# Fitting a Small Helical Binder to UbiX

How does a protein grip a surface where greasy side chains lie among charged ones? Covering hydrocarbon releases ordered water, but burying a charge without a partner costs energy. This is the problem posed by our site on the flavin prenyltransferase UbiX from *Helicobacter pylori*. Every structure and change in binding here comes from computation, and none from measurement.

The target sequence: MKLVLGISGASGIPLALRFLEKLPKEIEVFVVASKNAHVVALEESNINLKNAMKDLRPSGTFFNEQDIHASIASGSYGIHKMAIIPASMDMVAKIAHGFGGDLISRSASVMLKEKRPLLIAPREMPLSAIMLENLLKLSHSNAIIAPPMMTYYTQSKTLEAMQDFLVGKWFDSLGIENDLYPRWGMN

The starting binder, 81 residues long: SDDEDLEDLEGLTPDELEYERLVRKLERRMAEHGPGYDSEENKEIINELAKAESRIWAKENGIKLDVDAHFAELDADDDDN

Co-folded model of the target and the binder:
Amino acid sequence: MKLVLGISGASGIPLALRFLEKLPKEIEVFVVASKNAHVVALEESNINLKNAMKDLRPSGTFFNEQDIHASIASGSYGIHKMAIIPASMDMVAKIAHGFGGDLISRSASVMLKEKRPLLIAPREMPLSAIMLENLLKLSHSNAIIAPPMMTYYTQSKTLEAMQDFLVGKWFDSLGIENDLYPRWGMN
Amino acid sequence: SDDEDLEDLEGLTPDELEYERLVRKLERRMAEHGPGYDSEENKEIINELAKAESRIWAKENGIKLDVDAHFAELDADDDDN
């Protein structure tokens, strides 16, 4: 199975890293972080994103966002699943309007065209009307809109447990088996 | 495409206007040469687009950011010489 992880410049870079860390090892992962994602990671979280990704997933393949002719931008390469975590307002707008000027938006447009799973984790608070309209358009194009929303019904008391819940819900949406959080009604 | 309200450009900051200008420039070039057209000019436009987006993000979050320095560091790391 081939999965693309796109990381764009919005709050929540550590969630992308947790997703990458917890992704089943048998999944072949391709990662594209925008230049803005690298900036956000450093300035908001004091994370060298390039080093963190390589440490967490040495077997991963890493692309520059400007490599718009990379293999993952081709429908015939056969990417099975894609997630964009976090998805910035600008990334959501570009995908909703079919702009493929960077590798993340181009790869996402391929997933929509090929009717393959595309998960989008938008991060903006408050949500603008423009963002909501674009998210609605993407939902109508069969994208999975899965913002990072907190929950308290698991009674999680750590940031790690909250991250695992969110990543686990994203894996569920992508049809990826996991045990990252307690499931309702299971014992 | 042409259903977009051009008045959405009103009230944009200088960085937001530069972002939109670069997007439209790239769109025209892709329409003229095809979406797969690869040139140093397109790479340069895409790089400037990313810088404009970063300036918008920094201003929105109240962060002082030297975008040119950060991007220069990222480009040096990719060069791996």
């Amino acid at each position: 199975m081939k999965l693309v992880l796109g990381i764009s410049g919005a709050s929540g870079i550590p969630l992308a890293l947790r997703f990458l860390e917890k992704l089943p090892k048998e999944i072949e992962v391709f990662v594209v972080a925008s230049k803005n994602a690298h900036v956000v990671a450093l300035e908001e979280s004091n994370i060298n994103l390039k080093n963190a990704m390589k440490d967490l997933r040495p077997s991963g393949t890493f692309f520059n966002e400007q490599d718009i002719h990379a293999s993952i931008a081709s429908g015939s390469y056969g990417i099975h699943k894609m997630a964009i975590i976090p998805a910035s307002m600008d990334m959501v707008a570009k995908i909703a309007h079919g702009f493929g000027g960077d590798l993340i938006s181009r790869s996402a447009s391929v997933m929509l065209k090929e009717k393959r799973p595309l998960l989008i984790a938008p991060r903006e608070m408050p949500l603008s009307a423009i963002m909501l309209e674009n998210l609605l358009k993407l939902s109508h194009s069969n994208a999975i809109i899965a913002p990072p929303m907190m929950t308290y019904y698991t009674q999680s008391k750590t940031l790690e447990a909250m991250q695992d819940f969110l990543v686990g819900k994203w894996f569920d949406s992508l049809g990826i088996e996991n045990d990252l959080y307690p499931r309702w009604g299971m014992n | 495409s042409d259903d977009e309200d051009l008045e959405d450009l009103e009230g944009l900051t200088p960085d937001e206007l530069e972002y939109e200008r670069l997007v439209r420039k790239l769109e025209r070039r892709m329409a003229e040469h095809g979406p797969g057209y690869d040139s140093e000019e397109n790479k340069e436009i895409i790089n400037e687009l990313a810088k404009a987006e970063s300036r918008i993000w920094a201003k929105e979050n109240g962060i002082k950011l030297d975008v040119d320095a950060h991007f220069a560091e990222l480009d040096a790391d990719d060069d791996d010489n």

Each trial makes replacements in the template, the best binder so far, and is judged against it.

## The binder's helices

Is it favourable to change histidine 70 to phenylalanine and leucine 74 to tyrosine, both in helix 4? The starting binder has no reliable placement on the target, so its contacts are unknown. The prediction is unfavourable. The variant cannot be placed either, leaving the loss unexplained.

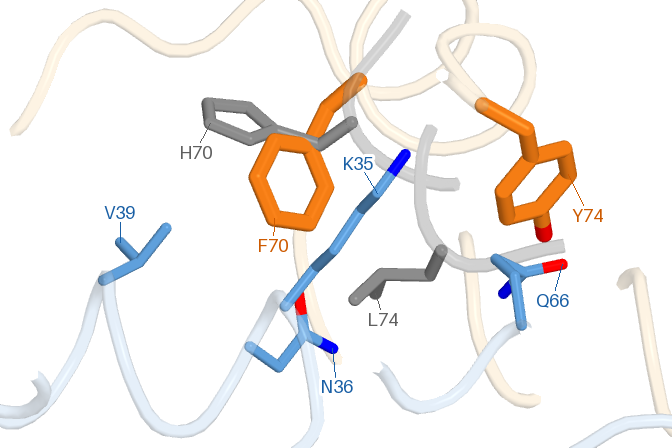
Histidine 70 to phenylalanine and leucine 74 to tyrosine, with old side chains gray, new ones orange, and target Lys35, Asn36 and Val39 blue. These views use one predicted model apiece and draw its polar contacts as dashes; a bond that most other predictions lack is treated as absent in the text.

Does leucine 74 to tyrosine help or hurt when paired with glutamate 27 to arginine, a charge reversal in helix 2? It hurts predicted binding, again without trustworthy contacts. Tyrosine is common to both losses, but neither trial tests it alone.

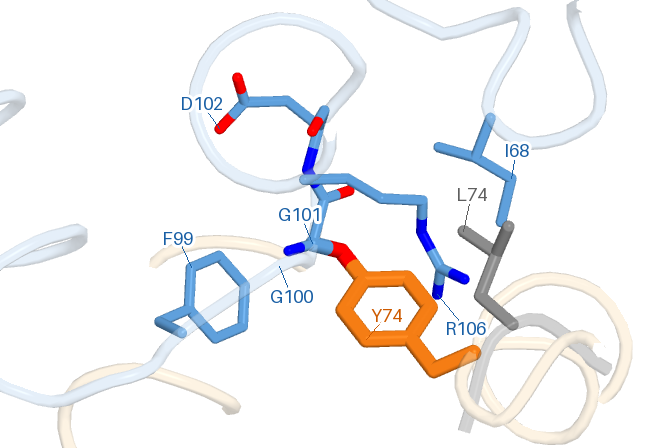
Leucine 74 to tyrosine, with target Ile68, Phe99 and Arg106.

Would glutamate 27 to arginine with histidine 70 to lysine give a stronger binder, a weaker one, or no change? Weaker, the model says. The added positive charge brings no dependable docking.

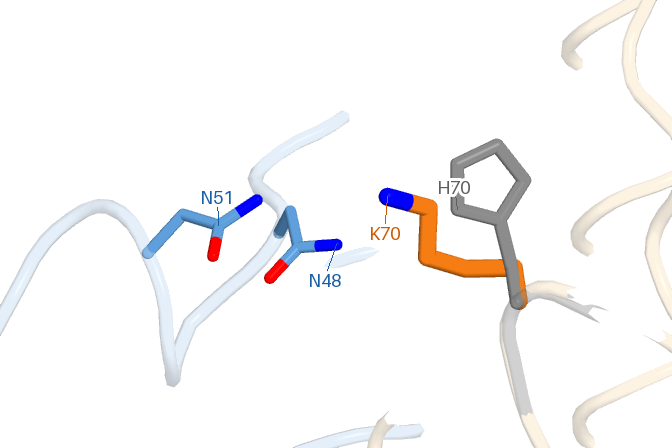
Histidine 70 to lysine, with target Asn48 and Asn51.

Is glutamate 53 to tyrosine in helix 3, together with histidine 70 to leucine, positive, negative or null for affinity? Most likely negative, by prediction. Both replacements add hydrophobic surface, which evidently is not enough to settle the binder.

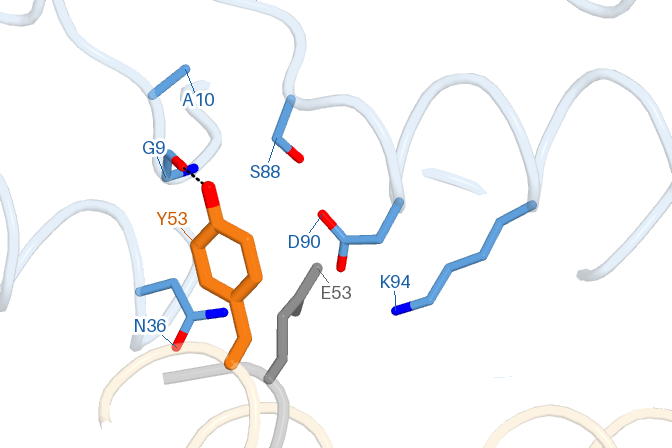
Glutamate 53 to tyrosine, with target Asn36, Asp90 and Lys94.

Could serine 54 to methionine and tryptophan 57 to tyrosine, both in helix 3, tighten the hold? No, the computed hold stays similar. Placement remains uncertain, and the starting design is still the template.

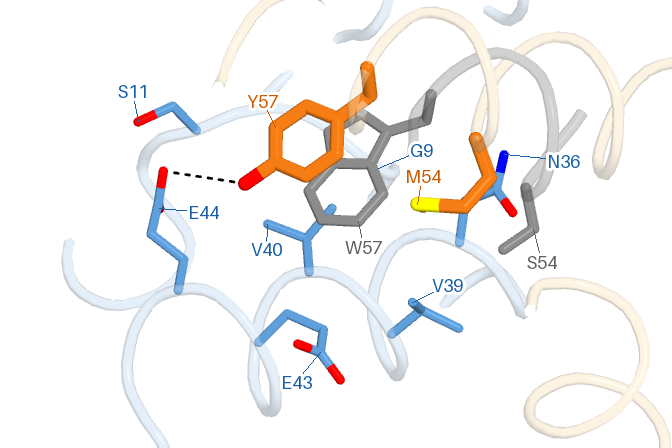
Serine 54 to methionine and tryptophan 57 to tyrosine, with target Asn36, Val39 and Glu43.

Should we prioritize a binder combining glutamate 27 to arginine with histidine 70 to phenylalanine? Yes, predicted binding rises, and this becomes the template. A credible complex appears, with binder Arg27 against target Phe99 and binder Phe70 against target His38, Val39 and Leu42. Each replacement has lost with other partners, so perhaps two separate footholds are needed to orient the binder.

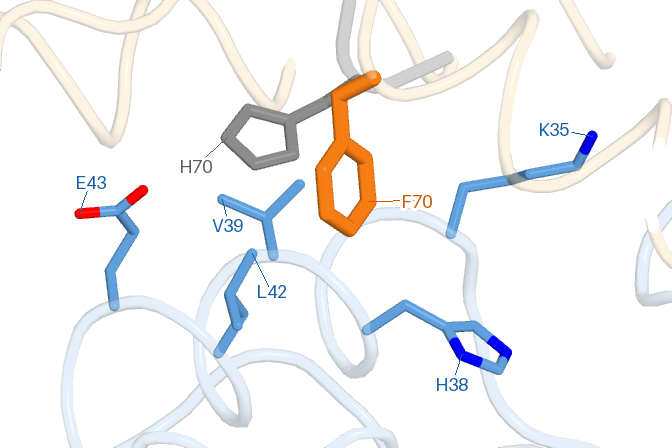
Histidine 70 to phenylalanine, with target His38, Val39 and Leu42.

## Around the target's Asn36 and Val39

Is it favourable to change valine 23 to leucine and serine 54 to aspartate? The valine, in helix 2, rests on target Phe99, and the serine hydrogen-bonds to target Asn36. The prediction is strongly unfavourable, and the docking becomes unreliable. Aspartate may bury a charge where a hydroxyl fitted, or leucine may crowd its neighbours.

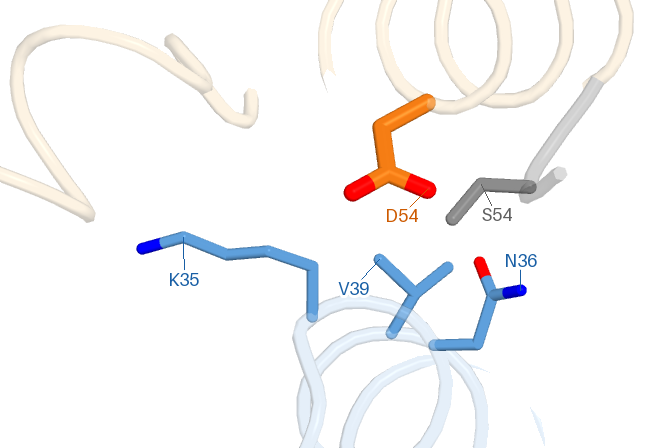
Serine 54 to aspartate, with target Lys35, Asn36 and Val39.

Does it help to change serine 54 to alanine and leucine 65 to valine? The serine bonds to target Asn36, while the leucine reaches from a loop to target Val39. The pair hurts modelled binding and leaves no clear placement. Removing a hydroxyl and shortening a hydrophobic side chain could each cost a contact.

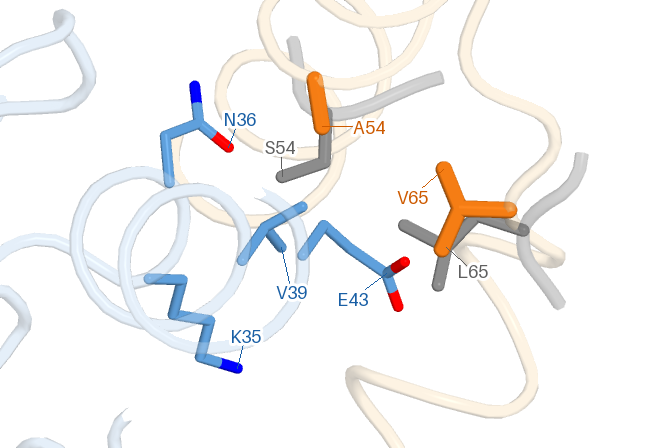
Serine 54 to alanine and leucine 65 to valine, with target Asn36 and Val39.

Where would you sort phenylalanine 70 to valine with aspartate 78 to tyrosine: stronger, weaker or unchanged? In helix 4, the ring covers target His38, Val39 and Leu42, and the aspartate forms a salt bridge with target Lys50. A weaker binder is predicted, with uncertain docking. Valine lacks the ring's reach and tyrosine lacks the charge, so either could be responsible.

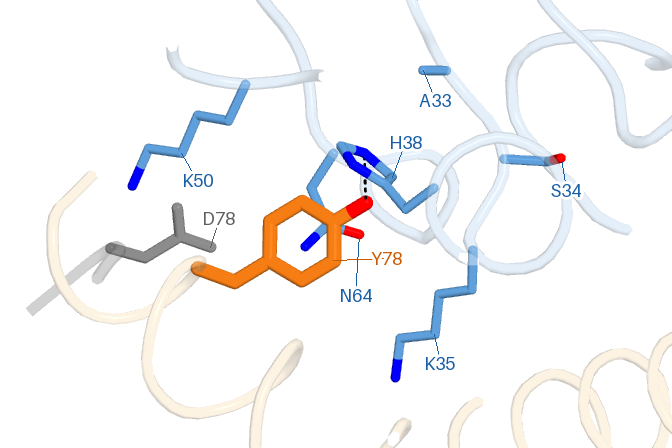
Aspartate 78 to tyrosine, with target Lys35, His38 and Lys50.

## The target's Phe99 and its loops

Is arginine 27 to asparagine with proline 35 to glutamine positive, negative or null? The arginine lies on target Phe99, and the proline, in a loop, grazes target Arg106. For predicted affinity it is most likely null, so the template stays.

Binder Asn27 still meets Phe99, and the glutamine hydrogen-bonds to target His69 and Arg106. Further contacts appear near the binder's C terminus. These new polar bonds may only repay the cost of displacing water.

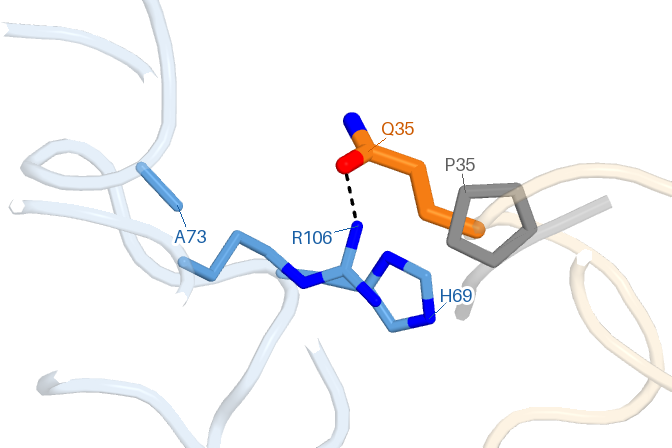
Proline 35 to glutamine, with target His69, Ala73 and Arg106.

Could valine 23 to lysine and alanine 50 to glycine give a tighter hold? The valine touches target Phe99, and the alanine, in helix 3, touches target Lys35. Yes, the computed hold is far tighter, and both enter the template.

Binder Lys23 keeps the Phe99 contact, while Gly50 only brushes target Lys35 and Glu65. Binder Asn47 and Lys51 now reach Lys35, and binder Ile46 reaches target Asp102. A backbone hydrogen bond to target Gln66 and a salt bridge to Lys35 are lost. Glycine usually destabilizes a helix, but removing a methyl group may let this one seat better. Lysine's long, positively tipped chain may also suit the aromatic ring, so the credit cannot be assigned.

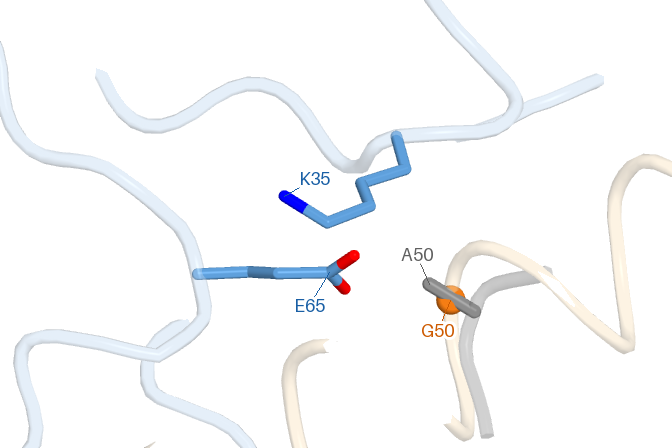
Alanine 50 to glycine, with target Lys35 and Glu65.

## The target's His38 and Lys50

Does leucine 49 to isoleucine with leucine 74 to tyrosine deserve priority? Binder Leu49, in helix 3, has no steady partner, while Leu74 lies against target His38 and Lys50, with a backbone hydrogen bond to the latter. It does: expected binding rises, and the template takes both.

Tyr74 keeps those contacts and adds hydrogen bonds to His38 and the Lys50 backbone, while Ile49 just skims target Phe99. Packing shifts elsewhere, with binder Phe70 leaving His38, for example. A ring bearing a hydroxyl plausibly suits this partly polar patch, though isoleucine may contribute. The same tyrosine appeared in losing pairs earlier, so it may need an already seated binder.

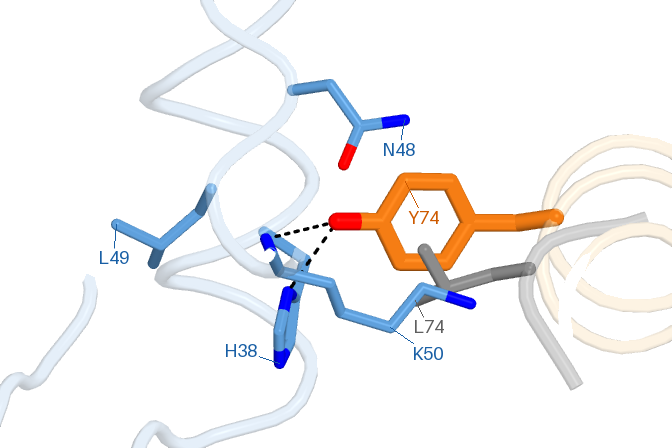
Leucine 74 to tyrosine, with target His38, Asn48, Leu49 and Lys50.

## Beside the target's Asp90

Is it favourable to change tyrosine 19 to threonine and lysine 23 to isoleucine? These helix 2 residues lean on target Asp90 and Phe99, respectively. The prediction is very unfavourable, with no dependable complex. Both newcomers are shorter and branch close to the backbone, which may cost reach and helix stability.

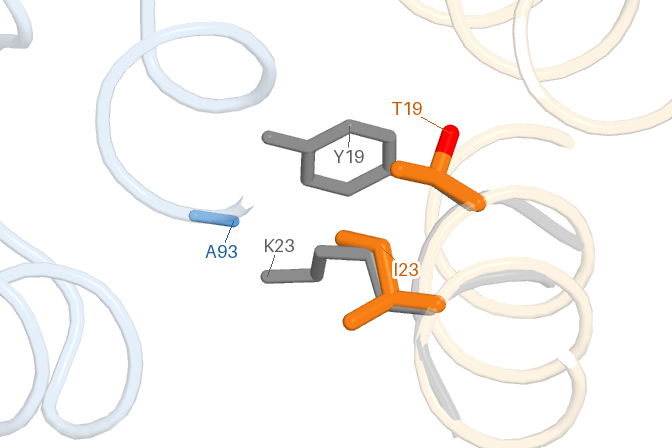
Tyrosine 19 to threonine and lysine 23 to isoleucine, with target Ala93.

Does glutamate 53 to tyrosine with phenylalanine 70 to leucine help or hurt? The glutamate touches target Asn36 near the like-charged Asp90, and the phenylalanine covers target Val39 and Leu42. The pair hurts predicted binding badly, and placement becomes uncertain. Any relief from repulsion may be outweighed by tyrosine's bulk or the loss of the ring at position 70.

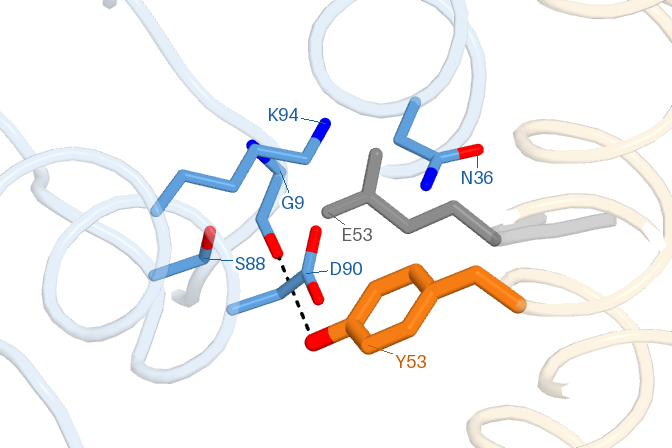
Glutamate 53 to tyrosine, with target Asn36, Ser88 and Asp90.

## The whole interface

The best design carries Lys23, Arg27, Ile49, Gly50, Phe70 and Tyr74. It is predicted to bind far better than the start, with moderate confidence in the modelled interface.

Its sequence: SDDEDLEDLEGLTPDELEYERLKRKLRRRMAEHGPGYDSEENKEIINEIGKAESRIWAKENGIKLDVDAFFAEYDADDDDN

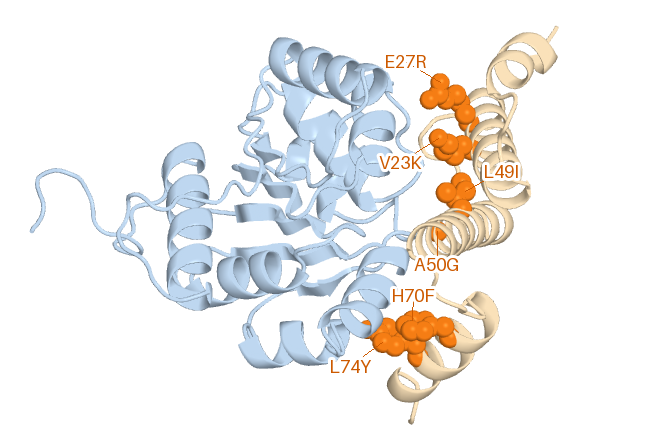
The final complex, with the target pale blue, the binder pale orange, and side chains that differ from the start as orange spheres.

So what does this target want? The predictions favor hydrophobic cover around target Val39, supplied by binder Trp57, Leu65, Phe70 and Phe71. Beside it they favor matched polar groups: binder Ser54 for target Asn36, Tyr74 for target His38 and Lys50, and Asp78 for target Lys50 and Lys54. At a second patch, binder Lys23, Leu26 and Arg27 lie against target Phe99, although position 27 appears to tolerate asparagine. Binder Tyr19 reaches target Asp90, Ile46 meets the target's loops, and glycine is favored at position 50, at least alongside Lys23.

The predictions discourage shrinking the rings at binder positions 19 and 70, shortening Leu65, and placing leucine or isoleucine at 23, aspartate or alanine at 54, or tyrosine at 53 or 78. Each warning rests on paired replacements, so it is less certain for any one residue than for the pair.